# Side-chain recognition between a nanobody and a Pseudomonas integrase

The target was a tyrosine-type recombinase/integrase from Pseudomonas, possibly a single domain of it.

Target sequence: MPERDVLLLWLTHTTGLRVTELAQLEISNVLHPSGSVRSEVHLSSAITKGARARNVYLTHARCIDALKRWLDVRLQRGWGGGWI

Starting nanobody, numbered sequentially along the chain: QVQLQESGGGLVQAGGSLRLSCAASGHTDYIYVTGWFRQAPGKEREFVGAITKFYGTTSYADSVKDRFTISRDNAKNTVYLEMNNLKPEDTAVYYCAANGITKYGYRSPRAYNYWGQGTQVTVSS

Co-folded model of the target and the binder:
Amino acid sequence: MPERDVLLLWLTHTTGLRVTELAQLEISNVLHPSGSVRSEVHLSSAITKGARARNVYLTHARCIDALKRWLDVRLQRGWGGGWI
Amino acid sequence: QVQLQESGGGLVQAGGSLRLSCAASGHTDYIYVTGWFRQAPGKEREFVGAITKFYGTTSYADSVKDRFTISRDNAKNTVYLEMNNLKPEDTAVYYCAANGITKYGYRSPRAYNYWGQGTQVTVSS
């Protein structure tokens, strides 16, 4: 899916997220309940799989755009489990 | 809380057109998808179409594809269902629904937390 591939490229390059960390993200990690995109995403040690918990930052406009495009596609499937 | 109100239903001859409106109020920033469903007597609610929050991506049931169009006006918090080339089998109560975050995809009625009261569409032959 091209929207997913674009998002993965932007996330890995702008935030340093590992593919295994991306696979563990939940929608609440990237969205506020109000529907706005979180600028700071907390990665718990559960997500980092034995690495230190850390924060990454979703501040690059093209990364935020790619996220929103993928979220629109993903809504069709619902939000159970990882959204990537 | 989100409140939804449909309008624009009525009686129309086969081949005609109608536009339904779904006005949303309350915490509308929490709406990620707005869906249209319809229910004919003795049948379960069926998916008609939906529009998504960020880029307005639309999806339609095969039975209405190329005849129905969903659009929105964000300034009015209103979603529209434009129905063209109407057929007697389109006769139903039409509902708009709005989704928060659920484990179901938006084609399922279970995905929707908020529902309007419905508007009757009757297509005469």
């Amino acid at each position: 899916m091209p929207e997913r591939d674009v998002l993965l490229l932007w996330l890995t390059h702008t935030t340093g997220l590992r593919v295994t960390e991306l696979a563990q993200l939940e929608i609440s990690n990237v969205l506020h309940p109000s529907g706005s995109v979180r600028s700071e995403v907390h990665l718990s040690s559960a997500i980092t799989k034995g690495a230190r918990a850390r924060n990454v930052y979703l501040t690059h406009a093209r990364c935020i755009d790619a996220l929103k495009r993928w979220l629109d596609v993903r809504l069709q499937r619902g939000w159970g489990g990882g959204w990537i | 809380q989100v409140q939804l109100q449909e309008s624009g239903g009525g009686l129309v001859q086969a081949g005609g057109s109608l536009r339904l409106s779904c006005a949303a109020s309350g915490h509308t920033d929490y709406i990620y998808v707005t869906g249209w469903f319809r229910q004919a007597p003795g049948k379960e609610r069926e998916f008609v179409g939906a529009i998504t929050k960020f880029y307005g991506t639309t999806s339609y049931a095969d039975s209405v594809k190329d005849r129905f169009t969903i659009s929105r006006d964000n300034a009015k918090n209103t979603v529209y269902l434009e129905m063209n080339n109407l057929k007697p089998e389109d006769t139903a109560v039409y509902y708009c629904a709005a989704n928060g975050i659920t484990k179901y995809g938006y084609r399922s009625p279970r995905a929707y937390n908020y529902w309007g009261q419905g508007t009757q569409v009757t297509v005469s032959s």

Every structure and outcome below reflects a prediction model's view of the interface, and none was measured in a laboratory.

## 1. Phe54→Arg

The first mutant replaced Phe54 in the binder's CDR2. Its contacts were unknown, since the starting design could not be placed reliably on the target. In silico, Phe54→Arg lowered affinity. The mutant could not be placed either, leaving the cost of exchanging an aromatic ring for a positive charge unexplained.

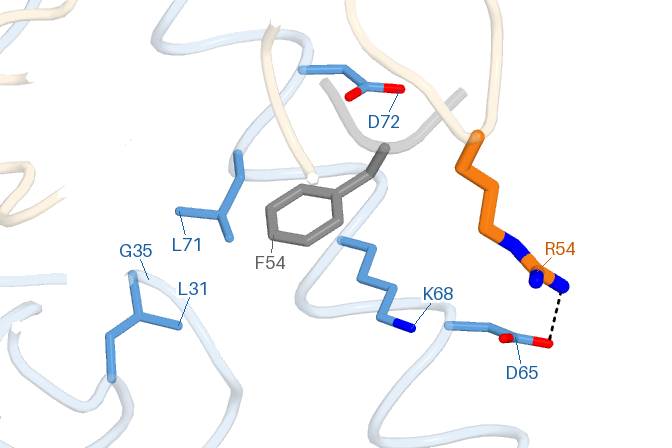
Phe54→Arg near target Lys68, Leu71 and Asp72, with the old side chain gray, the new one orange and target residues blue. Dashes in these pictures mark polar contacts in a single prediction; the description keeps to bonds found in a majority of the models.

## 2. Ile101→Leu

Binder Ile101, in CDR3, likewise had no dependable contacts. When assessed, Ile101→Leu was predicted to perform much like the parent sequence. The leucine settled against target Ile27, a reasonable hydrophobic pairing but apparently too little on its own, and the starting design remained the parent.

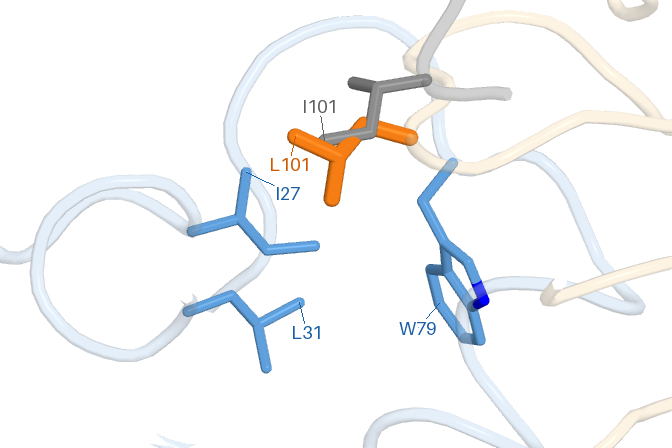
Ile101→Leu with target Ile27, Leu31 and Trp79.

## 3. Thr57→Lys/Ile101→Leu

The same leucine was combined with a substitution at binder Thr57, in CDR2; neither original residue had an established partner. In the model, this mutant looked like an improvement, and it became the parent sequence.

Leu101 again met target Ile27, while Lys57 lay against Asp72 on a target helix. Because leucine alone had been neutral, the lysine probably made the difference, at least in its company. Its positive charge may have suited the acidic neighbor, although no salt bridge was modelled.

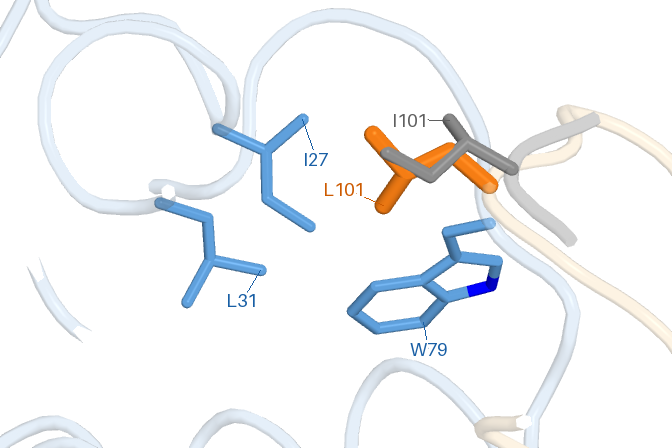
Ile101→Leu, one of the two substitutions, near target Ile27, Leu31 and Trp79.

## 4. Lys57→Ser/Asn99→Val

Binder Lys57 rested on target Asp72, whereas Asn99 in CDR3 had no consistent partner. The complex bearing Lys57→Ser/Asn99→Val was predicted to be looser than that of the parent sequence, and its geometry became uncertain. Losing the long, basic side chain was a plausible cause, but the valine could also have contributed.

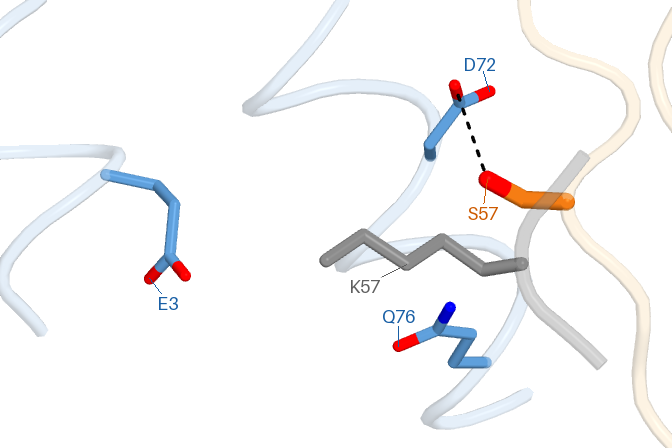
Lys57→Ser with target Glu3, Asp72 and Gln76.

## 5. Val33→Trp/Gly105→Thr

Val33 in the binder's CDR1 packed against target Leu75, and Gly105 in CDR3 grazed target Gly78. The mutant was classified computationally as affinity-reducing. Both new residues kept those partners, but binder Thr52 lost contact with target Gln76. The added bulk may have nudged CDR2 away from the helix.

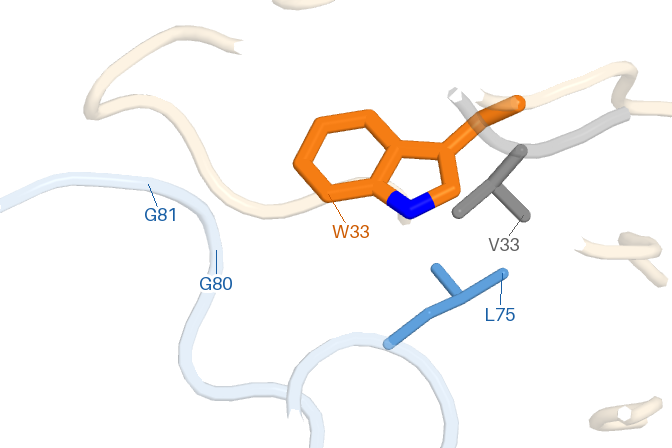
Val33→Trp near target Leu75, Gly80 and Gly81.

## 6. Val33→Ile/Gly56→His

A smaller enlargement of binder Val33, against target Leu75, accompanied replacement of CDR2 Gly56, which brushed target Asp72. Predicted affinity stood below that of the parent sequence, and no reliable binding mode emerged. Space may have been limited at either position; the pairing did not reveal which.

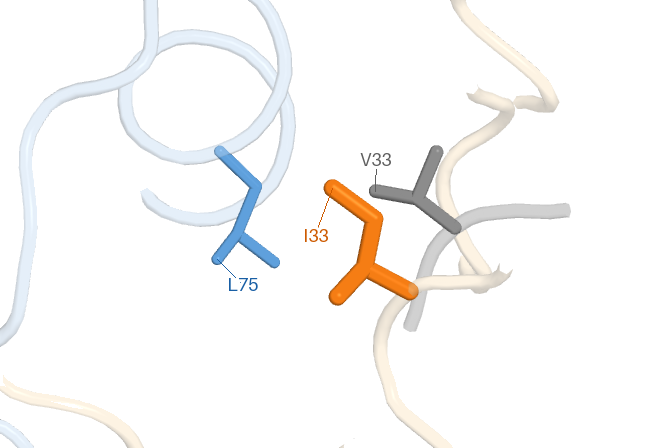
Val33→Ile beside target Leu75.

## 7. Phe54→Tyr/Tyr55→Phe

Binder Phe54 packed against target Lys68, Leu71 and Asp72. Its neighbor Tyr55 lay along target Lys68 and Arg69 and hydrogen-bonded to Asp65. Both binder residues also bonded to Asp72 through their backbones.

In silico, moving the hydroxyl from one ring to the other lowered affinity. The model no longer settled on a placement. Phenylalanine at 55 could not supply the side-chain bond to Asp65, and a hydroxyl at 54 may have fitted poorly near Leu71.

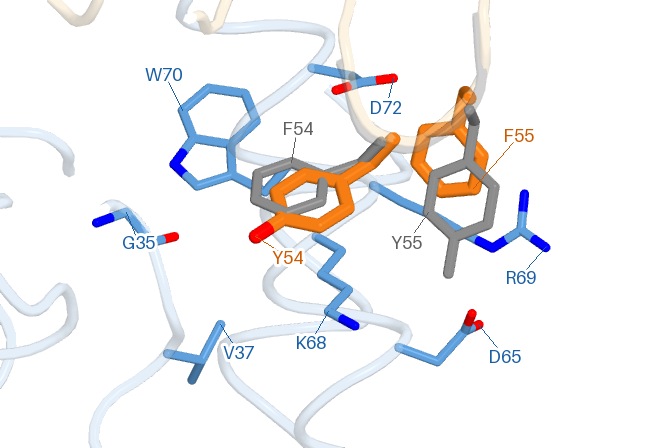
Phe54→Tyr/Tyr55→Phe laid onto the parent's pose, near target Asp65, Lys68, Arg69 and Asp72.

## 8. Tyr55→Asp

This mutant changed only binder Tyr55, the partner of target Asp65, Lys68, Arg69 and Asp72. It was predicted to underperform the parent sequence by a wide margin, and it lacked a dependable pose. Aspartate might have seemed suited to the two basic residues, but it probably lost the ring's packing while adding negative charge near two target aspartates.

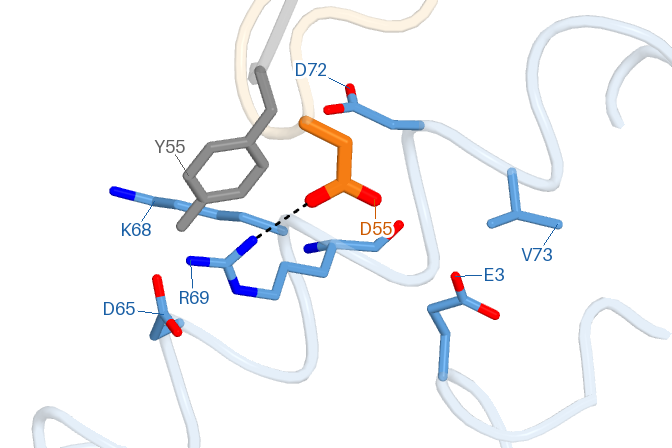
Tyr55→Asp among target Asp65, Lys68, Arg69 and Asp72.

## 9. Tyr32→Asp

Tyr32, in the binder's CDR1, bridged target loop residues Leu31 and Gly35 and helical Leu75. As modelled, Tyr32→Asp looked like a large step backward. The interface could no longer be defined. A short, charged side chain presumably could neither span that gap nor shed its water favorably between two leucines.

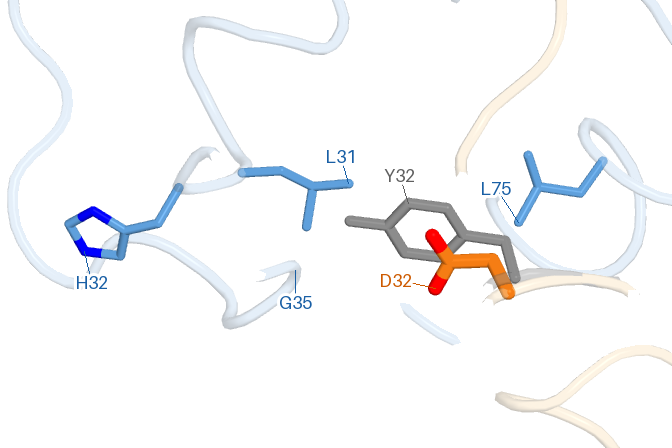
Tyr32→Asp laid onto the parent's pose, with target Leu31, His32, Gly35 and Leu75.

## 10. Gly56→Tyr/Lys57→His

Both binder residues bordered target Asp72, the glycine only lightly. The mutant complex was predicted to be far looser than that of the parent sequence, with no trustworthy arrangement. A ring at 56 may have crowded the CDR2 turn, while histidine lacked lysine's reach and dependable charge. Their effects could not be separated.

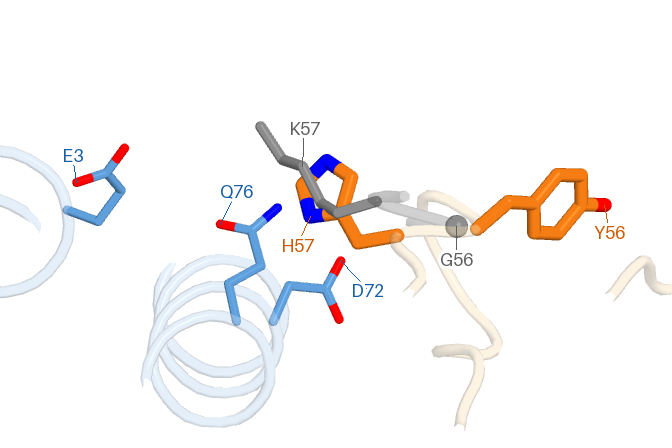
Gly56→Tyr/Lys57→His near target Glu3, Asp72 and Gln76.

## 11. Tyr30→Lys/Tyr106→Arg

Binder Tyr30, in CDR1, covered target Pro33 and Ser34. Tyr106, in CDR3, contacted target Leu75, Gln76 and Gly78 and hydrogen-bonded to the Leu75 backbone. The computed classification was affinity-neutral, and the parent sequence was retained.

Lys30 only skimmed Ser34, while Arg106 packed against Leu75 and Gln76 and bonded to both their backbones. A loss at the loop may have cancelled a gain at the helix.

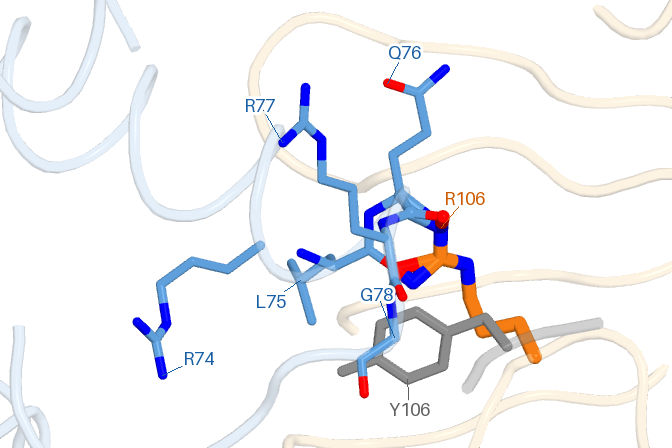
Tyr106→Arg with target Leu75, Gln76 and Gly78.

## 12. Asp29→Ser/Tyr55→Gln

Binder Asp29, in CDR1, made marginal contact with target Ser34 and Gly35, while Tyr55 bonded to Asp65 and Asp72 and lay along Lys68 and Arg69. Predicted affinity fell below that of the parent sequence, and the placement became unreliable. Glutamine could donate hydrogen bonds but offered no flat ring, a likely handicap, although the serine's share was unknown.

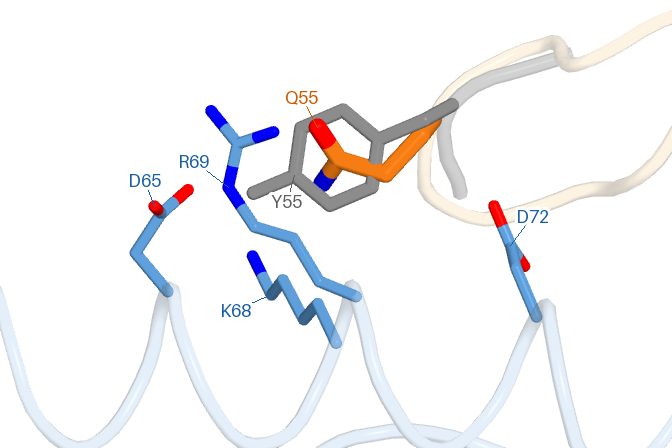
Tyr55→Gln near target Asp65, Lys68, Arg69 and Asp72.

## 13. Tyr55→Glu/Lys103→Asn

Binder Tyr55, on the target's Asp65–Asp72 stretch, was replaced together with CDR3 Lys103, which touched target Gly80. In silico, affinity dropped sharply and no convincing pose remained. The resemblance to Tyr55→Asp suggested that an acid in place of the ring was responsible, leaving the asparagine's effect unresolved.

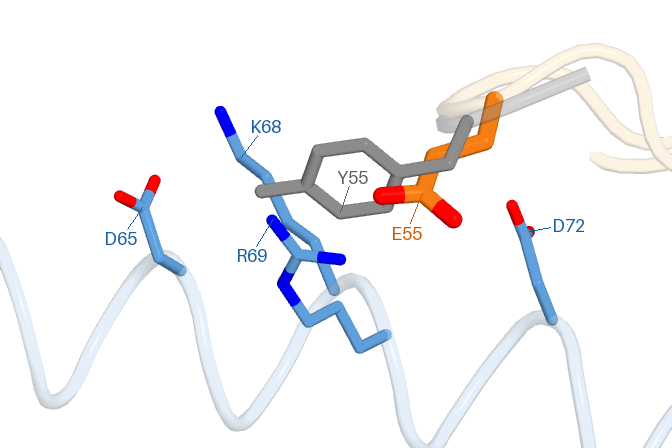
Tyr55→Glu among target Asp65, Lys68, Arg69 and Asp72.

## 14. Lys103→Asn/Tyr104→Gly

In the binder's CDR3, Lys103 rested on target Gly80 and Tyr104 just reached Gly78. On assessment, the mutant was predicted to outperform the parent sequence, and both substitutions were carried forward.

Asn103 hydrogen-bonded to the Gly80 backbone, and Gly104 formed a main-chain bond with the backbone of Gly78. Binder Leu101 moved from target Ile27 to Gly80. A glycine-rich loop offers largely backbone, so smaller residues probably allowed a closer approach, though neither substitution could be credited alone.

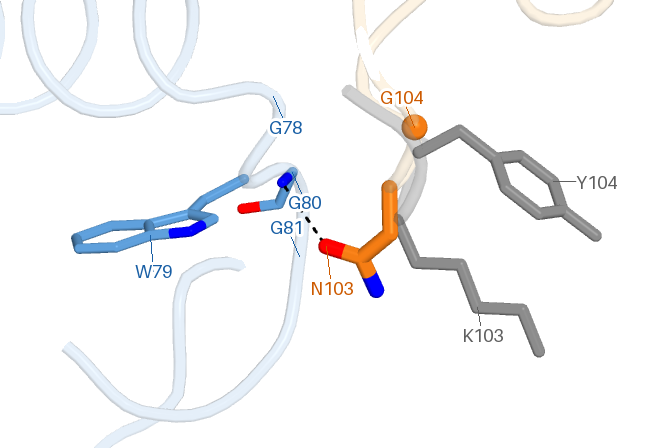
Lys103→Asn/Tyr104→Gly along target Gly78, Trp79, Gly80 and Gly81.

## 15. Tyr106→Arg

In the new parent, binder Tyr106 packed against target Leu75 and Gln76 and bonded to the Gln76 backbone. In the prediction, Tyr106→Arg looked like a major improvement, and this mutant became the parent sequence.

Arg106 bonded to the Leu75 backbone and packed against Leu75, Gln76 and Gly78. The end of a helix exposes carbonyl oxygens, which probably suited a positively charged hydrogen-bond donor. Mutant 11 may have shown no gain because it also lost Tyr30, or because it lacked the remodelled CDR3.

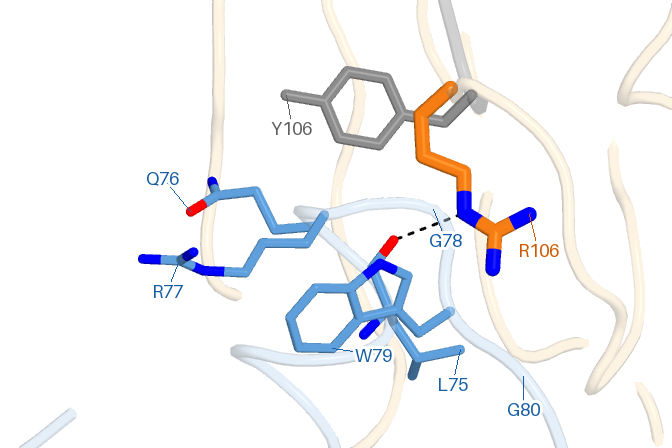
Tyr106→Arg beside target Leu75, Gln76, Arg77 and Gly78.

## 16. Asp29→Glu/Asn99→Val

Binder Asp29 now packed against target Ser34, and Asn99 still had no steady partner. The mutant complex was predicted to be looser than that of the parent sequence. Glu29 kept the Ser34 contact, Val99 found none, and binder Asn103 gained a bond to the target Gly81 backbone. These contacts did not explain the decline.

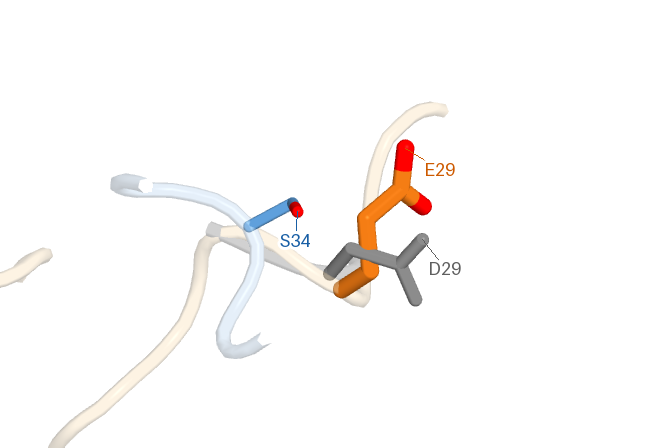
Asp29→Glu beside target Ser34.

## 17. Tyr30→Phe/Phe54→His

Binder Tyr30 lay on target Pro33 and Ser34. Phe54 sat among target Gly35, Lys68, Leu71 and Asp72, its backbone bonded to Asp72. The mutant was classified in the model as strongly affinity-reducing and could not be positioned reliably. Since position 30 had earlier accepted lysine in a neutral mutant, the smaller, more polar ring at 54 was the likelier cause.

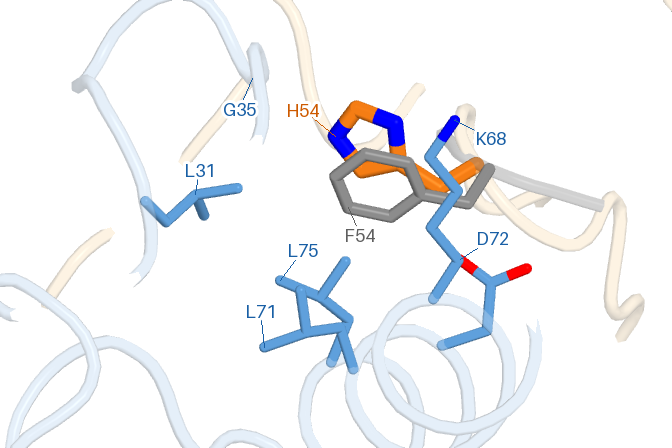
Phe54→His laid onto the parent's pose, with target Gly35, Lys68, Leu71 and Asp72.

## 18. Lys53→Gln

Lys53, in the binder's CDR2, hydrogen-bonded to the backbone of target Ser34. Predicted affinity after Lys53→Gln stood far below that of the parent sequence.

The binder shifted, and the Gln53 backbone bonded to target Asp72. Binder Tyr30 left target Pro33 and picked up Gly35 and Ser36, and Tyr55 gained a bond to target Glu3. Binder Asp29 lost target Ser34, while Tyr32 lost its bond to the target His32 backbone. The lysine had apparently held the binder in register with this loop.

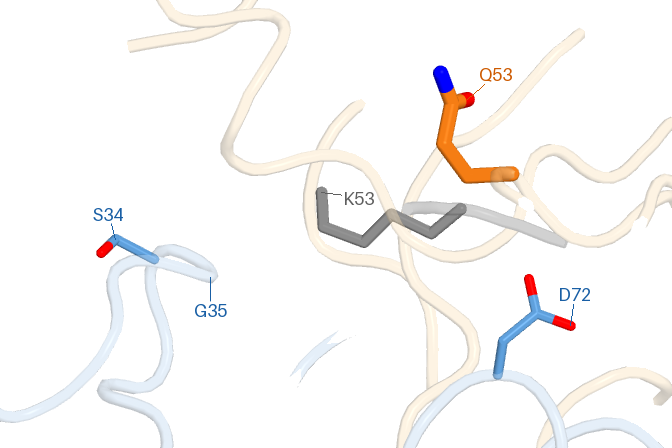
Lys53→Gln near target Ser34, Gly35 and Asp72.

## 19. Tyr32→Asn/Gly56→Phe

Binder Tyr32 packed against target Leu31, Pro33 and Leu75 and bonded to the backbones of His32, Pro33 and Gly35. The Gly56 backbone bonded to target Asp72. In silico, the mutant lost a great deal of affinity, along with any well-defined pose. Shortening Tyr32 and crowding the CDR2 turn each echoed earlier losses, and either could have sufficed.

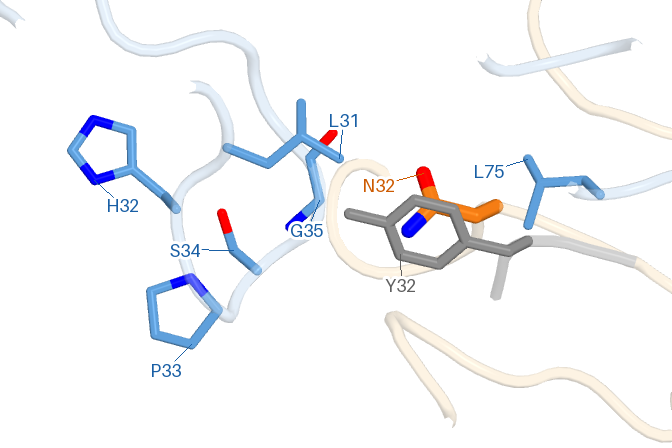
Tyr32→Asn with target Leu31, His32, Pro33, Gly35 and Leu75.

## What the predictions favored

The best design was mutant 15, carrying Thr57→Lys/Ile101→Leu/Lys103→Asn/Tyr104→Gly/Tyr106→Arg. It had a confidently modelled interface and was predicted to bind far better than the starting nanobody.

Final sequence: QVQLQESGGGLVQAGGSLRLSCAASGHTDYIYVTGWFRQAPGKEREFVGAITKFYGKTSYADSVKDRFTISRDNAKNTVYLEMNNLKPEDTAVYYCAANGLTNGGRRSPRAYNYWGQGTQVTVSS

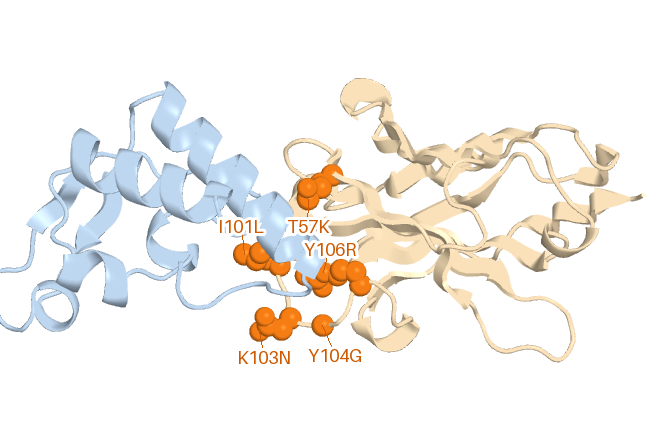
The final complex, with the target pale blue, the binder pale orange and side chains that differ from the start as orange spheres.

On the target helix spanning Asp65 to Gln76, the predictions favored binder phenylalanine at 54 against Leu71, tyrosine at 55 reaching Asp65, and lysine at 57 along Asp72, Val73 and Gln76. Target Asp72 was the hub, hydrogen-bonding to binder Thr52 and to the backbone of residues 54 to 56.

At the target's Leu31–Gly35 loop, they favored binder Tyr32, which combined packing with bonds to the loop's backbone, and Lys53 as a long donor to Ser34. At the helix end and the glycine-rich loop beyond, they favored arginine at binder position 106 and the compact Asn103/Gly104 pair, all bonding to target backbone, with Leu101 alongside.

The clearest things to avoid were acids at binder positions 32 and 55 and glutamine in place of Lys53. Replacing Phe54, enlarging Val33 or Gly56, and placing valine at 99 were also disfavored, though that evidence came mostly from paired substitutions.